# Fitting a helical minibinder to a DUF4440 domain-containing protein

A binding site that mixes exposed hydrocarbon with charged side chains and open backbone groups poses a double problem. The binder must cover the nonpolar surface, yet supply partners for the polar groups from which it displaces water. The target here, a DUF4440 domain-containing protein from Pseudomonadota, presents such a site to a helical minibinder of 73 residues. None of these binders has been made or assayed; the structures and binding effects are all predictions.

Target sequence: MGSDERAIRDVHATWIEAVNAGDLVRLLTLMTDDAVFLIPGRAPVGRDGFPSGFAAAHQQSRIRCISELEEVVIVGEVAYTRCRDSLSVTPRAGGEATELAGHRITVYRKQPDGRWLLARDANTLSPVAS

Starting binder sequence: SFEETLSPLGQQYFRILDKKMKKLMKKSDSPEKDEMIKNFVLMMVDNFVPDVDAERMKKYFKNLYEKLLKEKQ

Here is the predicted structure of the unmutated complex.
Amino acid sequence: MGSDERAIRDVHATWIEAVNAGDLVRLLTLMTDDAVFLIPGRAPVGRDGFPSGFAAAHQQSRIRCISELEEVVIVGEVAYTRCRDSLSVTPRAGGEATELAGHRITVYRKQPDGRWLLARDANTLSPVAS
Amino acid sequence: SFEETLSPLGQQYFRILDKKMKKLMKKSDSPEKDEMIKNFVLMMVDNFVPDVDAERMKKYFKNLYEKLLKEKQ
């Protein structure tokens, strides 16, 4: 496995760990200044809007994400991944979890310092019957 | 039907959330149940339901809860 592929797999794993921990500060270190998130049925979210949405979701719910990385493609200083994702959302006030499933594509750009950062993220998550 | 007024993705959310809400509303009355119902509506609107469906779905579930409270009185 090449060093760039290893770095991307490490960023992916670190991202999922930070999501599950509610670690916003860590997530902000893993994305570019111009990061954009595409979410089904919602307006695109930029880096400036990510903190409030992430914090609100975690304040209201316990979030558990599993993301199985299925493909890594590296072309120069741009890479993309394809993942199979599942998300379990449990209200903190109590009640049953809501399950979501789908896929995720993430585009990374290699920075001048050699780090790979998330630049674009899009998912197809939709609710599944439990 | 109300469901038919929603986007296709909104309909997927509605079917699951409507079932969960109705199950929740059948639980024994308590302050915990009231908080669970309030949190359920807020969670739907703020985080997951499509933008185009959010206001209508929030109103639907709030009205359903208020109607059920009146029927128990």
């Amino acid at each position: 496995m090449g060093s760039d592929e290893r770095a991307i797999r490490d960023v992916h794993a670190t991202w999922i760990e930070a999501v599950n921990a509610g670690d916003l500060v860590r997530l902000l270190t893993l994305m570019t200044d111009d990061a954009v998130f595409l979410i089904p049925g919602r307006a695109p979210v930029g880096r400036d809007g990510f903190p409030s949405g992430f914090a609100a979701a975690h304040q209201q719910s316990r979030i558990r994400c599993i993301s199985e990385l299925e493909e890594v493609v590296i072309v120069g200083e741009v890479a993309y991944t394809r993942c199979r994702d599942s998300l379990s959302v449990t209200p903190r006030a109590g009640g049953e979890a809501t399950e979501l499933a789908g896929h995720r594509i993430t585009v990374y750009r290699k920075q001048p310092d050699g780090r790979w950062l998330l630049a674009r993220d899009a998912n197809t998550l939709s609710p599944v019957a439990s | 039907s109300f469901e038919e007024t929603l986007s296709p993705l909104g309909q997927q959310y509605f079917r699951i959330l409507d079932k969960k809400m109705k199950k929740l509303m059948k639980k024994s009355d308590s302050p915990e149940k009231d908080e669970m119902i309030k949190n359920f509506v807020l969670m739907m609107v703020d985080n997951f339901v499509p933008d185009v469906d959010a206001e209508r779905m929030k109103k639907y579930f709030k009205n359903l809860y208020e109607k059920l409270l009146k029927e128990k009185q």

In the starting model, binder helix 1 lies against target Leu100 and Pro127 and forms salt bridges with Glu96. Helix 2 covers target Val89 and Pro91, while the following loop and the start of helix 3 meet target Gly41, Arg42 and Ala43. Each trial modifies the current lead, initially this design, and is judged against it.

## Trial 1: L17F and K23R

Together, L17F and K23R in helix 1 are predicted to be neutral. Binder Phe17 rests against target Thr98, which leucine only grazed, and Arg23 preserves the salt bridge that lysine made with target Glu96. Elsewhere, binder Leu9 loses contact with target Ser126. These small changes may offset one another, and neither substitution is kept.

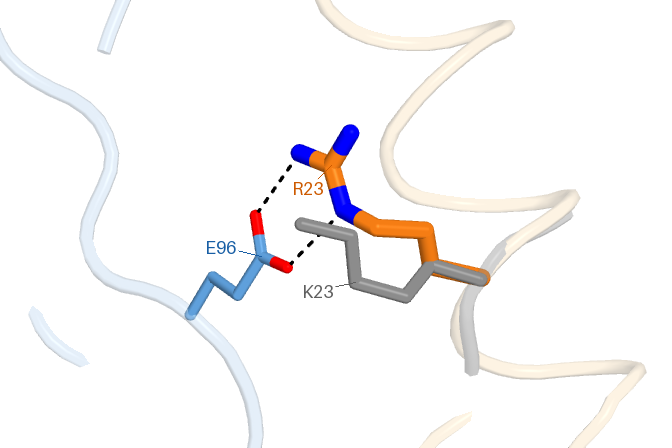
K23R beside target Glu96, with the old side chain in gray, the new one in orange and the target residue in blue. Dashes in these pictures mark polar contacts in a single prediction; the text counts only contacts that most of the models share.

## Trial 2: N39L

With N39L, the modelled interface deteriorates sharply. Binder Asn39, in helix 2, lies against target Ala93, whereas the leucine variant cannot be placed reliably on the target. A nonpolar side chain might seem a natural neighbour for alanine, so the original contact does not explain the loss.

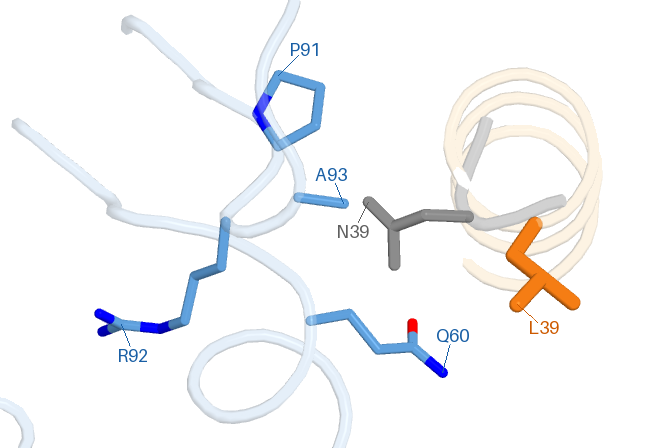
N39L superimposed on the earlier pose, near target Gln60, Pro91, Arg92 and Ala93.

## Trial 3: K20M

K20M is predicted to destabilize the complex greatly. From helix 1, binder Lys20 forms a salt bridge with target Glu96 and a hydrogen bond to the backbone of Ala97. Methionine has a similar reach but neither a charge nor a donor group, which may be why the variant has no dependable binding geometry.

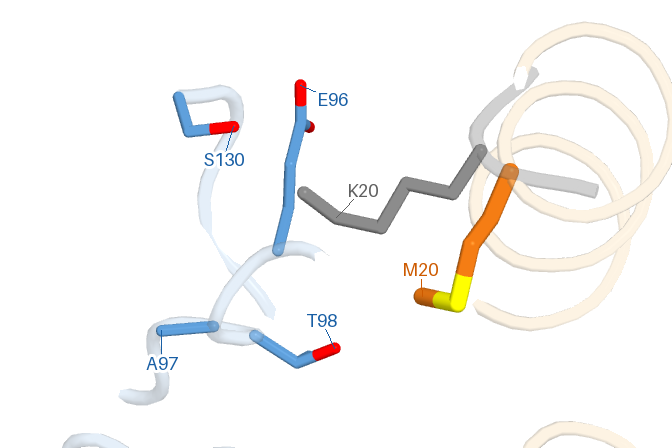
K20M overlaid on the earlier pose, with target Glu96, Ala97, Thr98 and Ser130.

## Trial 4: K20F and D46N

The variant carrying K20F and D46N comes out far behind in the prediction. Its placement is uncertain, but phenylalanine cannot reproduce the polar bonds of binder Lys20 to target Glu96 and Ala97. Binder Asp46, in helix 2, bonds to target Arg42 through its backbone. Asparagine could do likewise, although it removes a negative charge near that arginine. Either substitution could contribute.

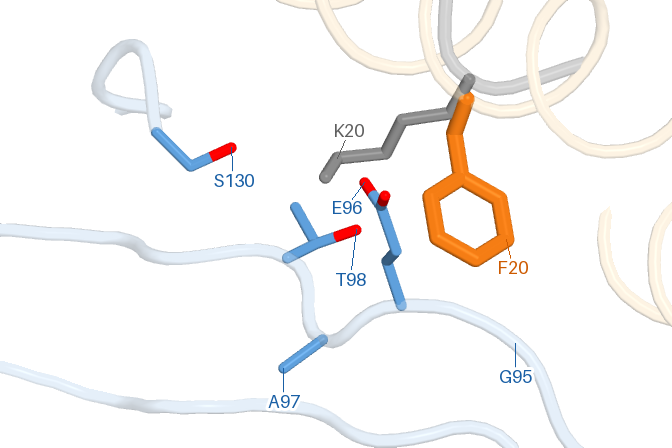
K20F placed on the earlier pose, near target Glu96, Ala97 and Thr98.

## Trial 5: N47D and F48N

N47D with F48N, at the end of helix 2, is predicted to be deleterious. Binder Asp47 keeps the hydrogen bond to target Gln60 and gains a backbone bond to Arg42, but gives up the contact with Ala57. Binder Phe48 covered target Val89 and Leu100, whereas the smaller, polar Asn48 only brushes Arg42 and Val89. The backbone bond from binder Val49 to target Arg42 also disappears. Poorer nonpolar coverage is a plausible cause, though the pair does not separate the positions.

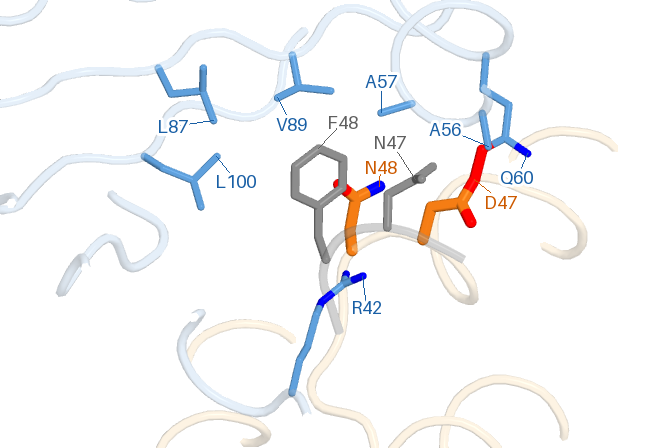
N47D and F48N among target Arg42, Ala57, Gln60, Val89 and Leu100.

## Trial 6: K20D and M36Q

Combining K20D with M36Q makes the modelled interface deteriorate severely, leaving no trustworthy pose. Aspartate reverses the charge of binder Lys20 and would be expected to repel target Glu96. Glutamine puts an amide where binder Met36, in helix 2, touched target Gly94. The share of each substitution is unknown.

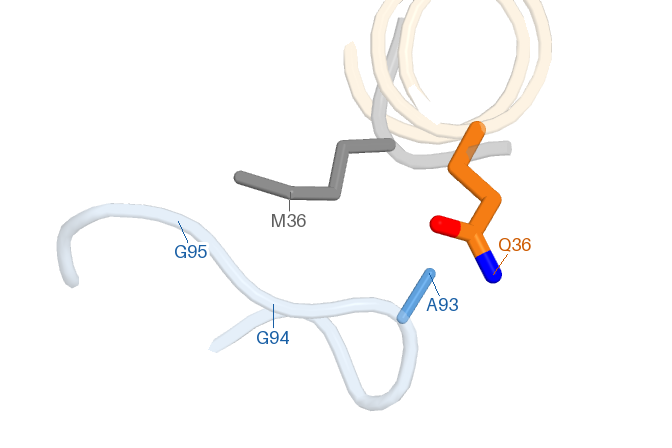
M36Q superimposed on the earlier pose, beside target Ala93, Gly94 and Gly95.

## Trial 7: Y13Q and K23Y

Y13Q and K23Y, both in helix 1, are together predicted to be strongly deleterious. The ring of binder Tyr13 lies on target Leu100 and Pro127, and binder Lys23 pairs with target Glu96. The variant gives up both the ring and the charge, and its position on the target is unresolved. Aromatic faces often stack well on proline, but the outcome cannot be assigned to that loss alone.

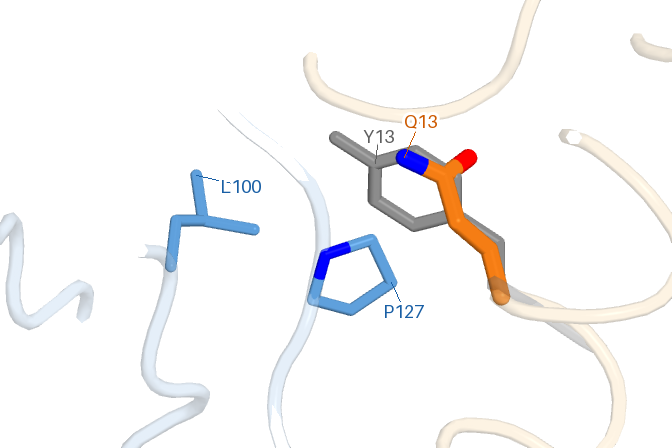
Y13Q overlaid on the earlier pose, next to target Leu100 and Pro127.

## Trial 8: Y13E and F48W

Y13E paired with F48W falls far behind the current lead in the prediction. No reliable arrangement emerges, so the old contacts are the only guide. Binder Glu13 would bring a charge against nonpolar target Leu100 and Pro127, while binder Trp48 might crowd the space that phenylalanine fills beside target Val89 and Leu100.

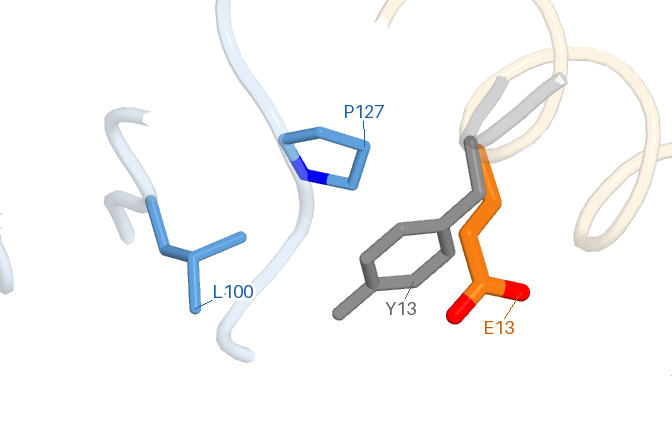
Y13E set onto the earlier pose, with target Leu100 and Pro127.

## Trial 9: V49W

V49W is predicted to destabilize the complex severely. Binder Val49 sits in the loop after helix 2 and bonds through its backbone to target Arg42. Tryptophan has the same backbone groups, yet the variant lacks a well-defined pose. Its bulky indole may disturb the loop shape that presents those groups to the target.

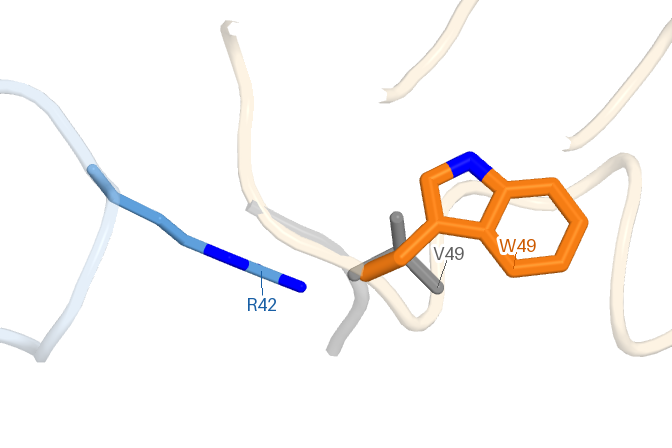
V49W shown with target Arg42.

## Trial 10: D46Y and D51N

The modelled interface deteriorates greatly with D46Y and D51N. The backbone of binder Asp46 bonds to target Arg42. Binder Asp51, in helix 3, lies against the same arginine and hydrogen bonds with the backbone of target Gly41 and Ala43. The variant cannot be positioned with confidence, perhaps because removing both carboxylates weakens the attraction to this positively charged loop.

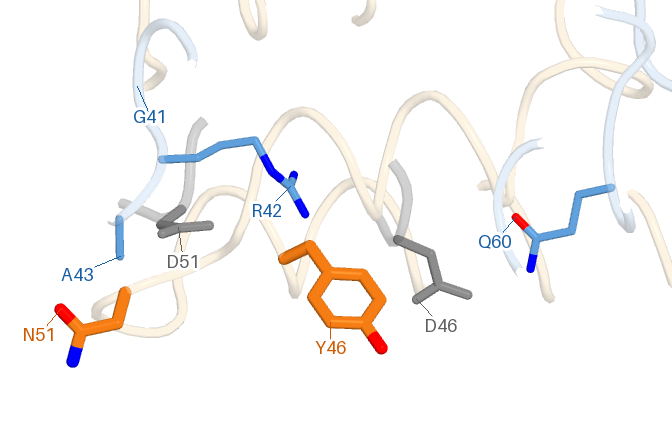
D46Y and D51N superimposed on the earlier pose, with target Gly41, Arg42, Ala43 and Gln60.

## Trial 11: N47D

On its own, N47D comes out behind in the prediction. Binder Asn47 touched target Ala57 and hydrogen bonded to Gln60, whereas Asp47 makes only a backbone bond to Arg42. A neutral amide may suit this target helix better than a carboxylate, which is costlier to strip of water. Since N47D alone is unfavorable, trial 5 cannot establish a separate cost for F48N.

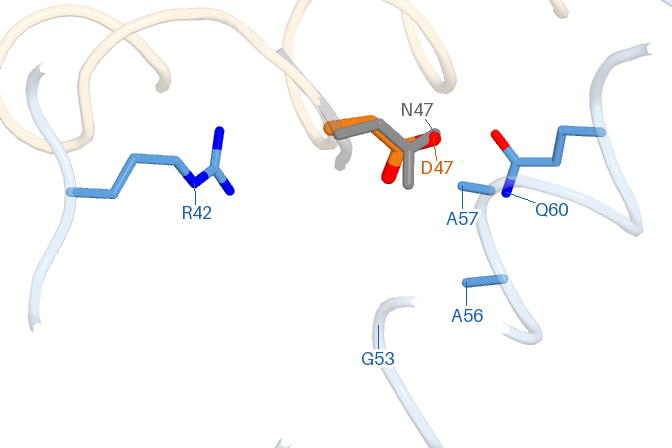
N47D among target Arg42, Gly53, Ala56, Ala57 and Gln60.

## Trial 12: E35S and F48K

Introducing E35S and F48K into helix 2 is predicted to be highly deleterious. Binder Glu35 only skimmed target Ala93, and serine makes no lasting contact. Binder Lys48 abandons target Val89 and Leu100 for glancing contacts with Arg42 and Leu87. Binder Ile16 also separates from target Val128, and binder Asn47 from target Ala57. A positive charge between nonpolar residues and an arginine is the likelier culprit, although F48K is not tested alone.

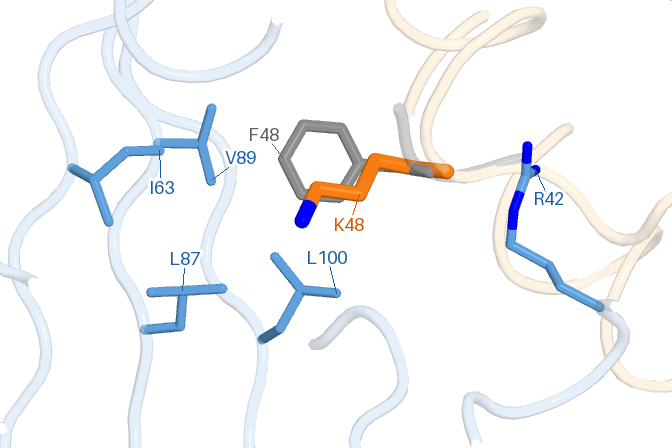
F48K surrounded by target Arg42, Ile63, Leu87, Val89 and Leu100.

## Trial 13: K20L

K20L leaves the design far behind in the prediction, without a credible bound arrangement. Leucine favors helices, but cannot replace the bonds from binder Lys20 to target Glu96 and Ala97. As with methionine, the result suggests that the starting design depends on these polar interactions.

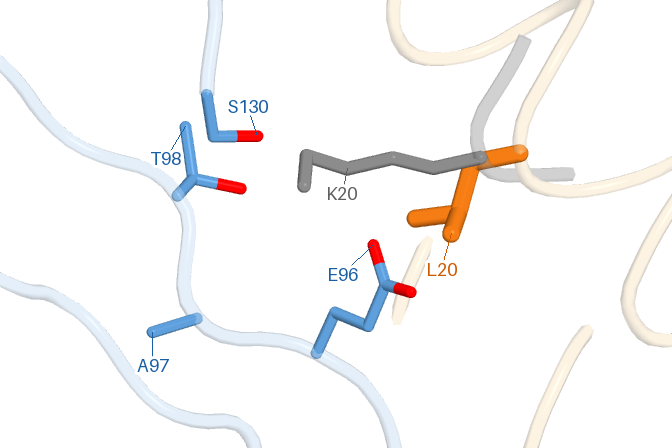
K20L overlaid on the earlier pose, beside target Glu96, Ala97, Thr98 and Ser130.

## Trial 14: N47E

N47E is predicted to destabilize the complex strongly. It puts a longer, charged side chain where binder Asn47 met target Ala57 and Gln60, and the resulting pose is indeterminate. Both acids fare poorly here, which suggests that negative charge is unwelcome and that extra length adds to the cost. The starting design remains the current lead.

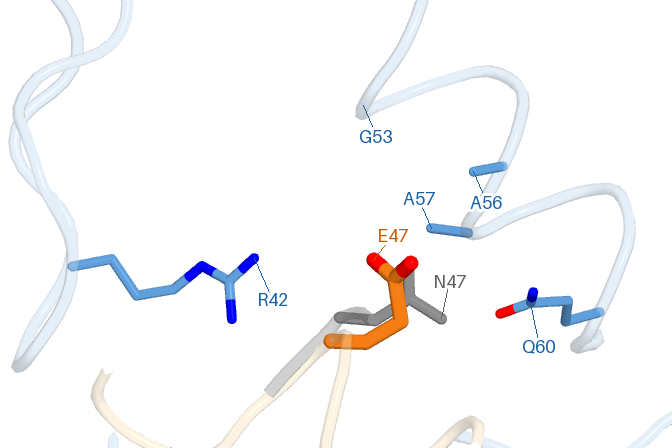
N47E placed on the earlier pose, near target Arg42, Gly53, Ala56, Ala57 and Gln60.

## Trial 15: M36E

With M36E, the modelled interface improves greatly, and the variant becomes the current lead. Binder Met36 rested on target Gly94, while Glu36 only grazes Gln60 and Ala93, so its own contacts do not explain the gain.

The larger changes lie elsewhere. Binder Phe40 now settles against target Ser61 and Val89. Binder Lys20 exchanges its salt bridge and its bond to target Ala97 for a hydrogen bond to the backbone of target Glu96, and binder Ile16 leaves target Val128. Glutamate may favor a shifted seating that brings helix 2 more snugly against the target's strands.

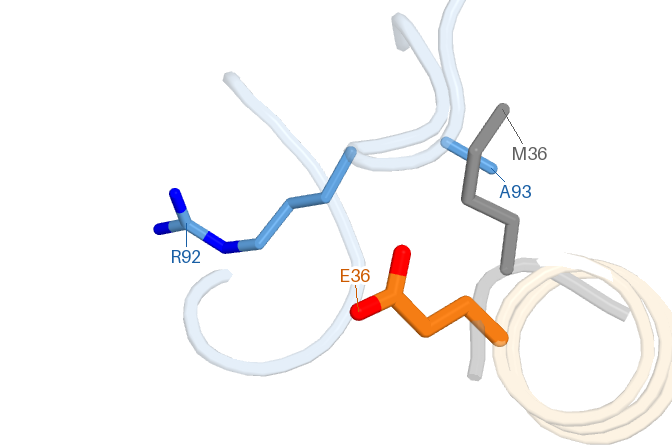
M36E with the old binder superimposed on the new pose, beside target Arg92 and Ala93.

## Trial 16: K20N

In the lead carrying Glu36, K20N is predicted to be neutral, and it is not retained. Binder Asn20 loses lysine's hydrogen bond to the backbone of target Glu96 and makes only faint contact with Glu96 and Thr98. Earlier replacements here removed a salt bridge that the current lead already lacks, which may explain the tolerance. However, asparagine is untested in the starting design, so side chain and background cannot be separated.

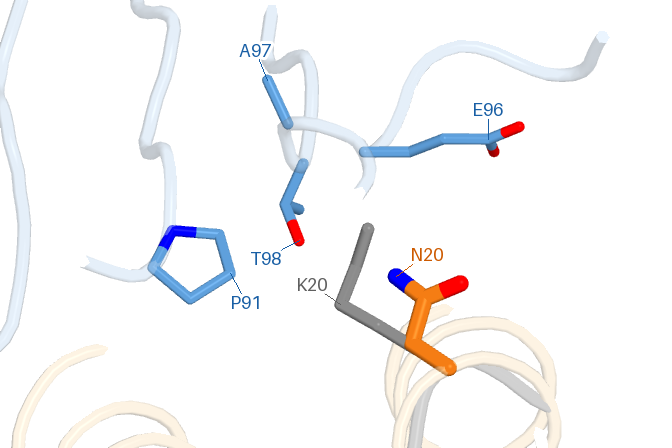
K20N near target Pro91, Glu96, Ala97 and Thr98.

## Trial 17: L24F and F40Y

L24F and F40Y together are predicted to stabilize the complex, and both join M36E in the current lead. In helix 1, binder Leu24 scarcely reached target Pro91, Gly94 and Gly95, whereas Phe24 lies against Ala93 and Gly94. In helix 2, binder Tyr40 keeps phenylalanine's contacts with target Ser61, Val89 and Pro91 and adds hydrogen bonds to Thr98 and the backbone of Val89.

Binder Lys33 and Ile37 also gain contact with target Ala93 and Pro91, respectively, while binder Asn47 loses a backbone bond to target Arg42. Fuller coverage of the loop and a hydroxyl with ready partners could both help, and neither substitution can take sole credit.

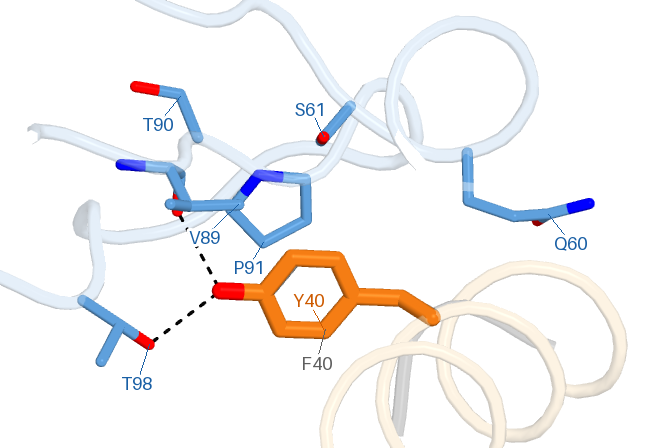
F40Y among target Gln60, Ser61, Val89, Thr90, Pro91 and Thr98.

## Trial 18: F48Y

F48Y comes out about level with the current lead in the prediction and is not adopted. Binder Tyr48 covers target Leu87 and Leu100, just as Phe48 does in this lead. Unlike that of binder Tyr40, its hydroxyl finds no hydrogen bond on the target, suggesting that the ring supplies what this position needs.

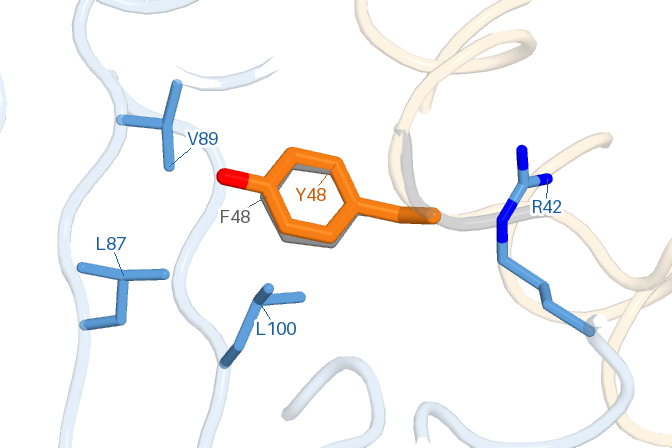
F48Y beside target Arg42, Leu87, Val89 and Leu100.

## The resulting design

The best design overall is that of trial 17, carrying L24F, M36E and F40Y. It comes out far ahead of the starting design in the prediction, and its interface is modelled with confidence.

Final binder sequence: SFEETLSPLGQQYFRILDKKMKKFMKKSDSPEKDEEIKNYVLMMVDNFVPDVDAERMKKYFKNLYEKLLKEKQ

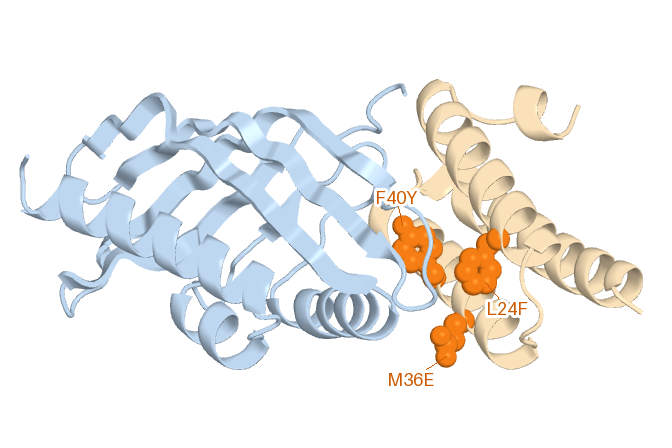
The whole final complex, with the target in pale blue, the binder in pale orange and side chains that differ from the start as orange spheres.

## What this target wants from a binder

The predictions favor aromatic coverage of the target's nonpolar surface. Binder position 48 accepts phenylalanine or tyrosine against target Leu87 and Leu100, and binder Tyr13 covers target Leu100 and Pro127. Binder Phe24 and Tyr40 are favored as a pair along the target segment from Val89 to Gly94, where the tyrosine also finds polar partners. Variants with nonaromatic polar residues at 13 or 48, or tryptophan at 48, fare poorly, although always alongside another substitution.

Around these rings, the predictions prefer glutamate to methionine at binder position 36 and favor keeping Asn39, Asn47 and Val49, together with Asp46 and Asp51 near target Arg42. Binder position 20 suits lysine or, with Glu36 present, asparagine. The changes to avoid are acids at 47, leucine at 39, tryptophan at 49, joint removal of the aspartates at 46 and 51, and, at least in the starting pose, nonpolar residues at 20.